The target was a NERD domain-containing protein from Ignavibacteriota.

Target sequence: MNQFEQLIRILLEQKGYWVKTNVKVNLSKEDKARLGKPSMPRPDIDVVALCMKTNTLYLLEVKSYLDSNGVYPEHVTHSTPRWDKYKLLTNDMYRDLVIGTLRQALLNSGECNEETKVKVGLIAAKVHKNRIDTLKEYCHNADMFFWGPDDIRQGLRDLEKQGYADNMAMIITKLLLRN

Starting minibinder sequence: SEIERLFARVFRVADEKGTPRARSIKRSAYRLLRIYNRAMRTLESGDSSGEEIAEARRNLKKSKEILNIMLFIL

Co-folded model of the target and the binder:
């Protein structure tokens, strides 16, 4: 798990989410065959966050790309084999199988209930050519969770307001101490 | 190096901002710099074990990631 995913976990937990990171989804051999990839590795979800208030479980792709061009909106809004980086968002069958499998596992463990809603989403620290509104609008229209750079910065400001300049030192210290 | 240029940039921007947030980030950047310097010493040493080398490389990667986050926050 990278340092940016750790930052996102901190921000989500501060907002009241229960968070797991790097969650493996045990698709059956039958489901992998239906995807045309019977030997595929288990899906790995960057962040799984539960909002108890709305009883909604979020399966999130988390991308920093701070040292590159950022997320290209067309890779998210456009499903092709060439741009298969965001399957949870762009591939309906993959998404449905992942959601179904994970939901059943969490029902069995008592970590959700039959009324729990499941949604997918994207958290992006950087968007190519600052085309954030394109992604925000797309995710809104698709009923997908979206945090762009401003949402992340607002989460950091909210933490500072609760406490102290020391909250930034604490956040960075936690990032330094995690493996 | 790239990581050393990132440190210099973090210190420069933090000094320019001068806010409590910037001072907090600057303090954490000094702590990160000590970790970075230790990792570099480990990699430059002829006596380091494979485990020590692997940890040092992880700490270099962490340093770069955290510095980019610091610049994002500033």
């Amino acid at each position: 798990m990278n340092q940016f995913e750790q930052l996102i976990r901190i921000l989500l937990e501060q907002k009241g989410y229960w968070v797991k990171t790097n969650v493996k989804v045990n698709l059956s051999k039958e489901d992998k065959a239906r995807l045309g990839k019977p030997s595929m590795p288990r899906p790995d979800i960057d962040v799984v966050a539960l909002c108890m208030k709305t009883n909604t479980l979020y399966l999130l792709e988390v991308k920093s790309y701070l040292d590159s061009n950022g997320v290209y909106p067309e890779h998210v809004t456009h499903s092709t084999p060439r741009w298969d980086k965001y399957k949870l968002l762009t591939n309906d069958m993959y998404r449905d199988l992942v959601i179904g499998t994970l939901r059943q596992a969490l029902l069995n463990s008592g970590e959700c209930n039959e009324e729990t809603k499941v949604k997918v989403g994207l958290i992006a620290a950087k968007v190519h050519k600052n085309r954030i509104d394109t992604l925000k609008e797309y995710c809104h229209n698709a009923d997908m969770f979206f945090w762009g750079p401003d949402d992340i910065r607002q989460g950091l400001r909210d933490l500072e307001k609760q406490g102290y300049a020391d909250n930034m030192a604490m956040i960075i210290t936690k990032l330094l101490l995690r493996n | 190096s790239e990581i050393e240029r990132l440190f210099a940039r973090v210190f420069r921007v933090a000094d320019e901002k001068g806010t409590p947030r910037a001072r907090s980030i600057k303090r954490s950047a000094y702590r990160l710099l000590r970790i970075y310097n230790r990792a570099m010493r480990t990699l430059e040493s002829g006596d380091s074990s494979g485990e020590e080398i692997a940890e040092a490389r992880r700490n270099l990667k962490k340093s770069k990631e955290i510095l980019n986050i610091m610049l994002f926050i500033l």

All structures and effects described here were computed by a prediction model, not measured, and real binding may differ.

When R to K at position 21, S to G at 24, E to L at 65 and M to A at 70 were modeled in the starting binder, the complex was destabilized. In the binder's second helix, K21 preserved the salt bridge to target E160, but G24 had no hydroxyl to bond with the backbone of target A169. In the third helix, L65 lost the hydrogen bond to the backbone of target Q3, and A70 hardly reached target I172. These losses probably outweighed the contacts gained nearby, and the starting design remained the parent.

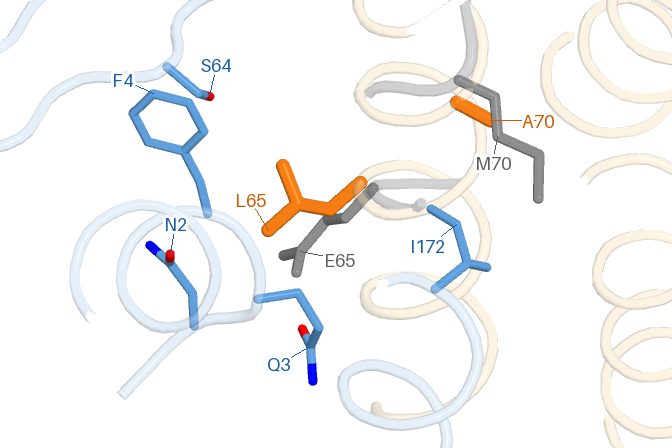
E to L at 65 and M to A at 70 near target N2, Q3 and I172, with old side chains gray, new ones orange and target residues blue. Here and below, any dashes link polar atoms that lie close in one sampled model; only those that persist from model to model count as bonds in the text.

In the variant with I to V at position 25, S to G at 28, I to V at 35 and N to H at 68, the binder's predicted hold was stronger. Although smaller than isoleucine, V25 and V35 made firmer contact, with target M168 and L176 respectively. G28 gave up its packing against target I172, while H68 reached target D67 as well as L66. Binder S24 and R31 gained hydrogen bonds to the backbone of target M168 and A169, respectively, although K64 lost its salt bridge to target D67. Smaller side chains may have let the second helix settle closer. All four mutations were carried into the new parent.

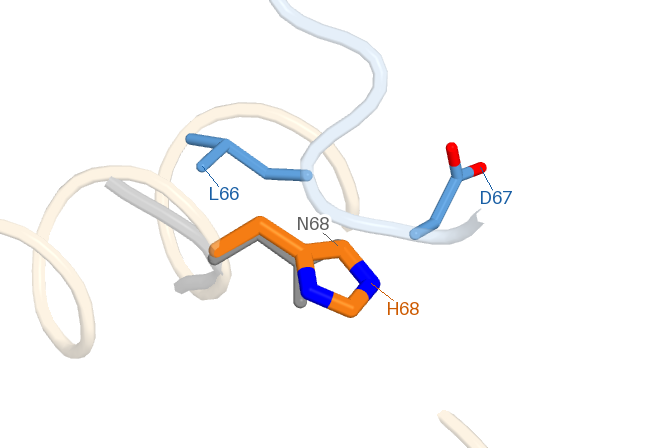
N to H at 68 beside target L66 and D67.

The thing to know about R to N at position 27, R to E at 31, H to G at 68 and F to A at 72 is that together they greatly weakened the predicted interaction. The model could not place this variant reliably, so only the parent's contacts offered clues. There, R27 paired with target D166, R31 hydrogen-bonded to target A169 and T173, and H68 lay against target L66 and D67. F72 nestled among target L66, A125, P149, I152 and R153, a largely nonpolar site that alanine could hardly fill. The parent was kept.

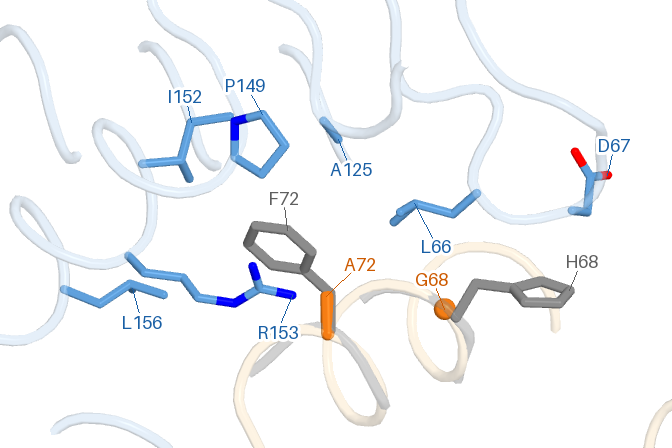
F to A at 72 and H to G at 68, laid onto the parent's pose near target L66, D67, P149 and I152.

For R to Y at position 21, V to I at 25, G to S at 28 and S to T at 63, the computed change in binding was a large decrease. Y21 rested against target E160 and M168 but had no charge for a salt bridge. I25 still touched target M168, S28 regained target I172, and position 63 stayed clear of the target. Binder S24 lost its hydrogen bonds to target D166, M168 and A169, suggesting that the added packing was poor compensation for polar contacts.

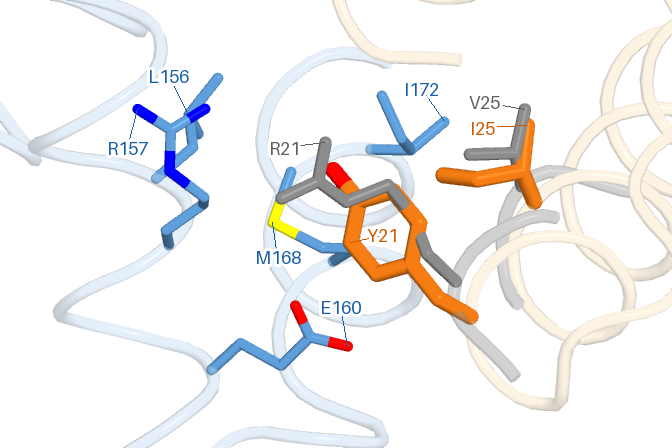
R to Y at 21 and V to I at 25 near target E160, M168 and I172.

Modeling G to W at position 28, R to Q at 31, L to I at 32 and I to T at 66 gave a much less stable complex. The bulky W28 met target A169 and T173, but Q31 and I32 lost steady contact, and binder S24 lost its bonds to the target backbone. Tryptophan may have propped the second helix away. In the third helix, the smaller, more polar T66 gave up isoleucine's close fit against target Q3, L175 and L176.

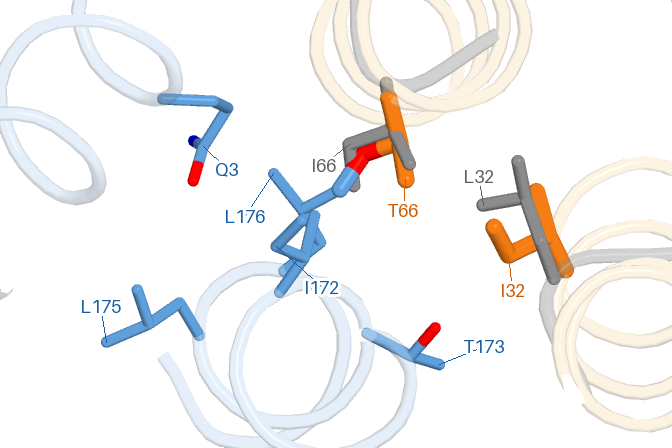
I to T at 66 and L to I at 32 near target Q3, L175 and L176.

With R to Y at position 21, L to K at 32, K to L at 62 and K to R at 64, the expected hold on the target was far weaker. K62 had hydrogen-bonded to the backbone of target L176 and R178, which a leucine side chain cannot do. K32 took over those partners and R64 paired with target D67, but the binder shifted. The salt bridge from position 21 to target E160 vanished, as did the bonds from binder S24 to target D166 and M168. Moving the lysine to another helix apparently did not preserve the overall fit.

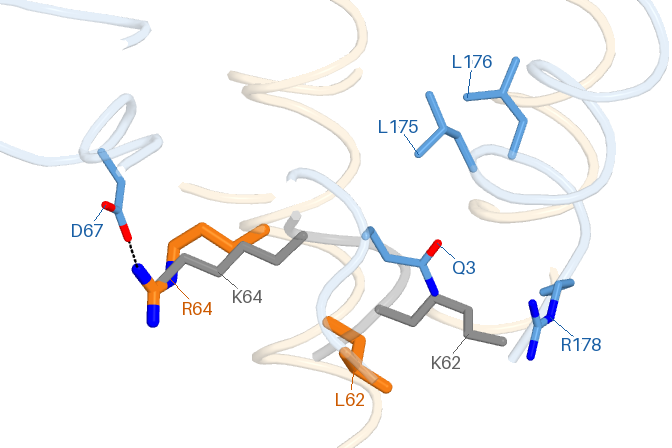
K to L at 62 and K to R at 64 near target D67, L176 and R178.

Taken together, R to N at position 21, G to A at 28, K to R at 64 and I to T at 66 weakened the predicted interaction. A28 touched target I172 and R64 formed a salt bridge with target D67. However, N21 lost the pairing with target E160, and T66 only grazed target Q3, I172 and L176. Binder S24 and R31 also lost the backbone bonds that had appeared alongside G28, hinting that even a methyl group there might interfere.

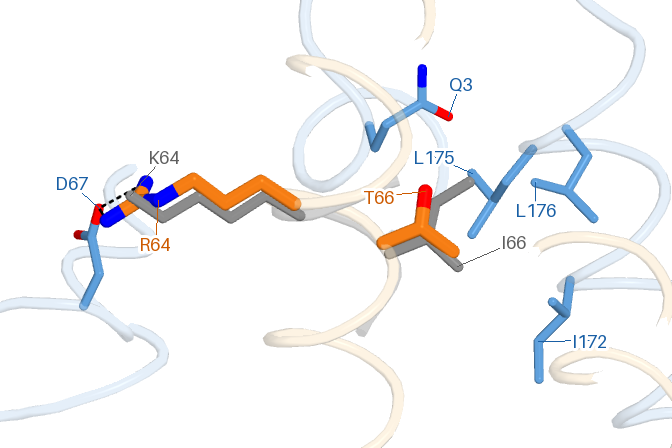
I to T at 66 and K to R at 64 near target Q3, D67 and L176.

Predicted binding fell sharply for R to I at position 21, R to L at 31, E to H at 65 and I to W at 69. No dependable pose emerged. Nonpolar side chains could not replace the bonds from R21 to target E160 or from R31 to target A169 and T173. In the parent, E65 had bonded to target Q3 and I69 had fitted against target Q3 and F4, where tryptophan may have been too large.

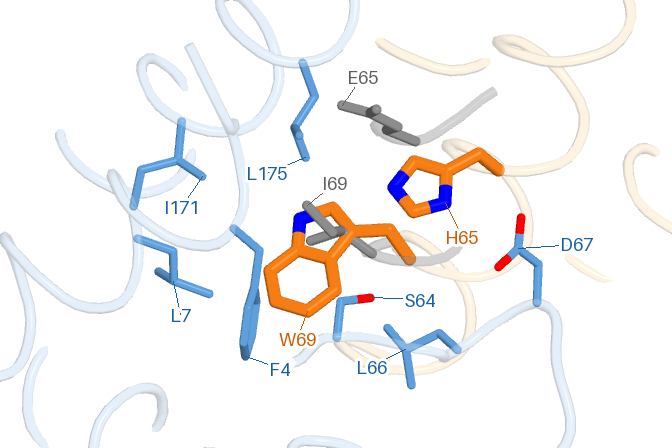
I to W at 69 and E to H at 65 near target F4, L7 and L66.

When R to G at position 27, H to F at 68, M to Q at 70 and F to M at 72 were modeled, the complex lost stability. F68 and Q70 kept their predecessors' partners, but G27 abandoned the salt bridge to target D166, and binder S24 lost its bond to that residue too. M72 retained target L66, A125 and I152 but not P149, and its backbone bonded to target R153. A flexible chain seemed only a partial substitute for the aromatic ring.

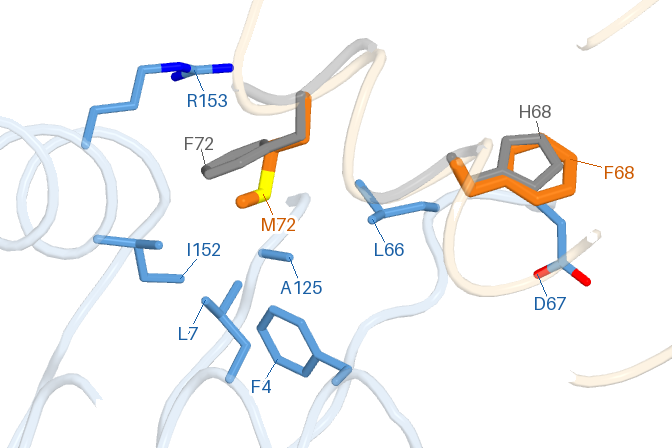
F to M at 72 and H to F at 68 near target L66, D67, A125 and I152.

In the variant with R to S at position 21, G to S at 28, G to S at 46 and H to K at 68, the computed hold was much weaker. S21 offered target E160 a hydrogen bond in place of a salt bridge, and K68 paired with target D67 but left target L66. Position 46, in a loop, stayed off the interface. S28 touched target I172 while binder S24 detached from target D166 and M168, again suggesting a poorly seated second helix.

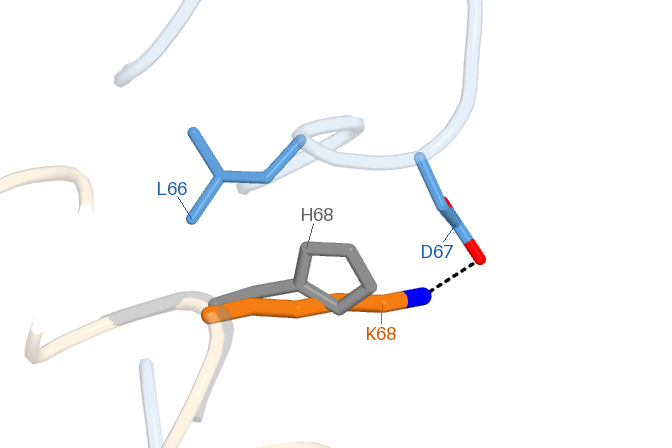
H to K at 68 beside target L66 and D67.

What mattered about R to S at position 21, V to I at 25, G to S at 28 and V to I at 35 was that they weakened the modeled interaction. The last three restored starting residues. S28 regained target I172, but I25 lost target M168, I35 only brushed target L176, and binder S24 again let go of target D166 and M168. This supported the smaller residues, although S21 also lost the salt bridge to target E160 and could have explained the decline.

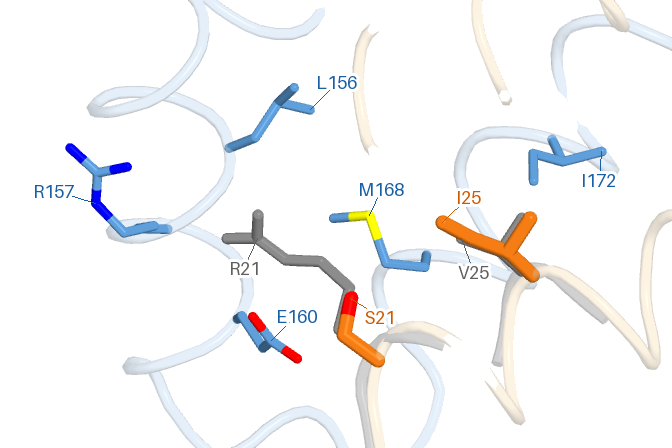
R to S at 21 and V to I at 25 near target E160, M168 and I172.

For E to V at position 65, I to R at 66, I to T at 69 and F to Y at 72, the forecast was a large decrease in binding. The binder's placement was too uncertain to read contacts. Valine could not reproduce the bond from E65 to target Q3. The other mutations put charge or hydroxyl groups where the parent had met nonpolar target residues, including L175, F4 and I152. Burying such groups without partners is usually costly.

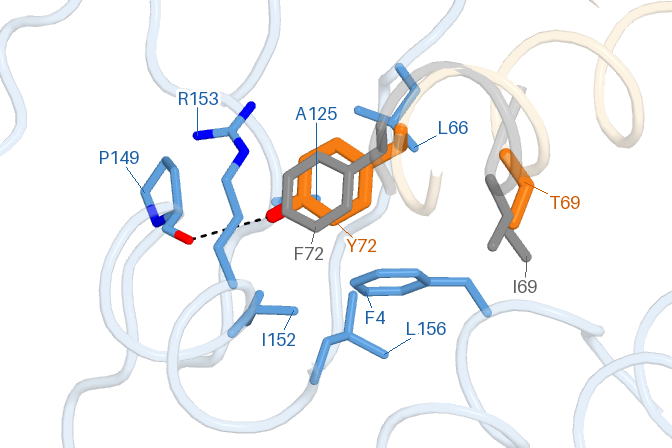
F to Y at 72 and I to T at 69 near target F4, L66, P149 and I152.

Modeling E to D at position 4, R to P at 34, E to R at 44 and D to K at 47 gave a more stable complex. Position 4 lay in the first helix, 34 and 44 in the second, and 47 in a loop, and none touched the target steadily before or after. Binder K62 gained a hydrogen bond to the backbone of target L175, but the contacts did not explain how. Proline usually disrupts helices, so it offered no general lesson. All four mutations entered the new parent.

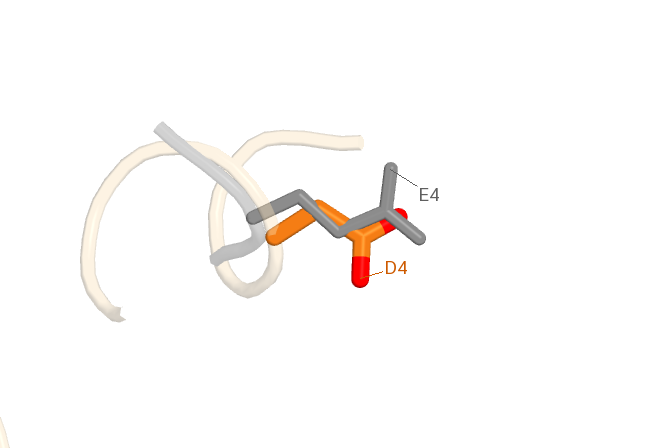
E to D at 4, with no target residue close enough to be drawn.

With G to K at position 28, R to H at 31, L to F at 32 and I to V at 69, the predicted grip was far weaker. H31 lost arginine's salt bridge to target D166 and its hydrogen bonds to target A169 and T173. K28 picked up target T173, but binder S24 detached from target D166 and M168. F32 still met target L176, while the shorter V69 kept target F4 and lost Q3. Lysine at 28 seemed unable to stand in for arginine one turn along the helix.

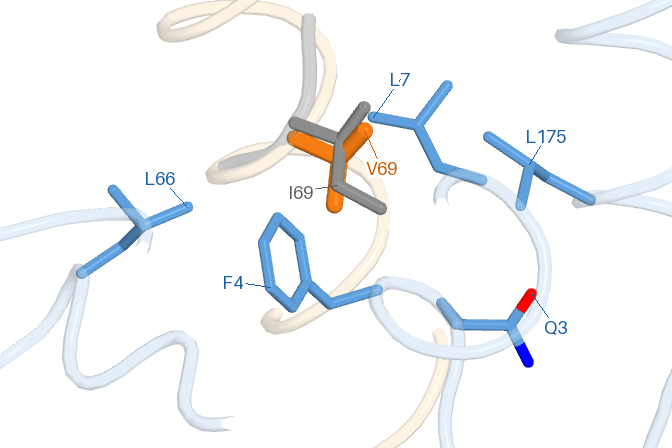
I to V at 69 near target Q3, F4 and L7.

The combination of V to R at position 25, R to N at 27, K to R at 64 and I to V at 66 greatly weakened the computed interaction. R25 and R64 made salt bridges to target E160 and D67. Yet N27 lost target D166, binder S24 lost target D166 and M168, and V66 traded target L175 and L176 for I172. The new charge pairs apparently could not offset these losses.

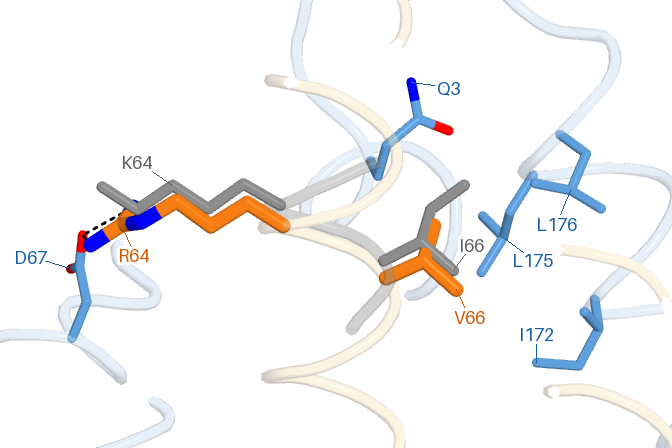
I to V at 66 and K to R at 64 near target D67, I172, L175 and L176.

Expected binding dropped steeply for R to M at position 27, R to Q at 31, K to E at 64 and E to Q at 65. Q65 kept the hydrogen bond to target Q3, showing that this contact needed no charge. Neither M27 nor Q31 could form a salt bridge with target D166, and binder S24 lost its bond there too. E64 also put a negative charge beside target D67, probably adding repulsion. The parent was retained.

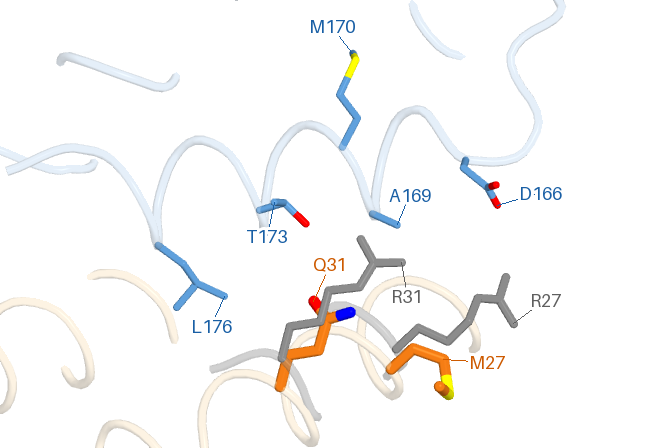
R to Q at 31 and R to M at 27 near target D166, A169 and T173.

The best design was therefore that parent, which combined V25, G28, V35 and H68 with D4, P34, R44 and K47. It had a confidently modeled interface and was predicted to bind far better than the start.

Final sequence: SEIDRLFARVFRVADEKGTPRARSVKRGAYRLLPVYNRAMRTLRSGKSSGEEIAEARRNLKKSKEILHIMLFIL

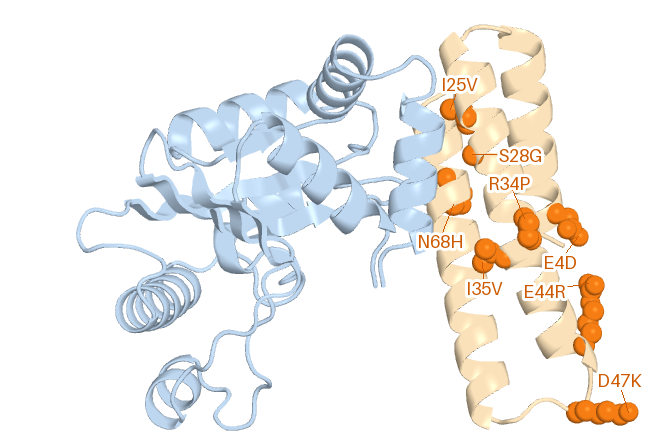
The whole final complex, with the target pale blue, the binder pale orange and side chains that differ from the start as orange spheres.

Because mutations always came in groups, preferences at single positions remained inferences. On the binder's second helix, the predictions favored arginines at 21, 27 and 31 to meet target E160 and D166, and serine at 24 to bond with D166 and the nearby backbone. They also favored glycine at 28, and compact nonpolar residues at 25, 32 and 35 against target M168 and L176.

On the third helix, they favored lysine at 62 for the backbone of target L175, L176 and R178, a hydrogen-bond acceptor at 65 for target Q3, and histidine at 68 beside target L66 and D67. Nonpolar packing came from I66 against target L175 and L176, I69 against F4, M70 against I172, I73 against M168, and F72 in the site around P149 and I152. The predictions argued against enlarging position 28, removing the interface arginines, shrinking the nonpolar side chains of the third helix or making them polar, and sacrificing established contacts for a salt bridge to target D67.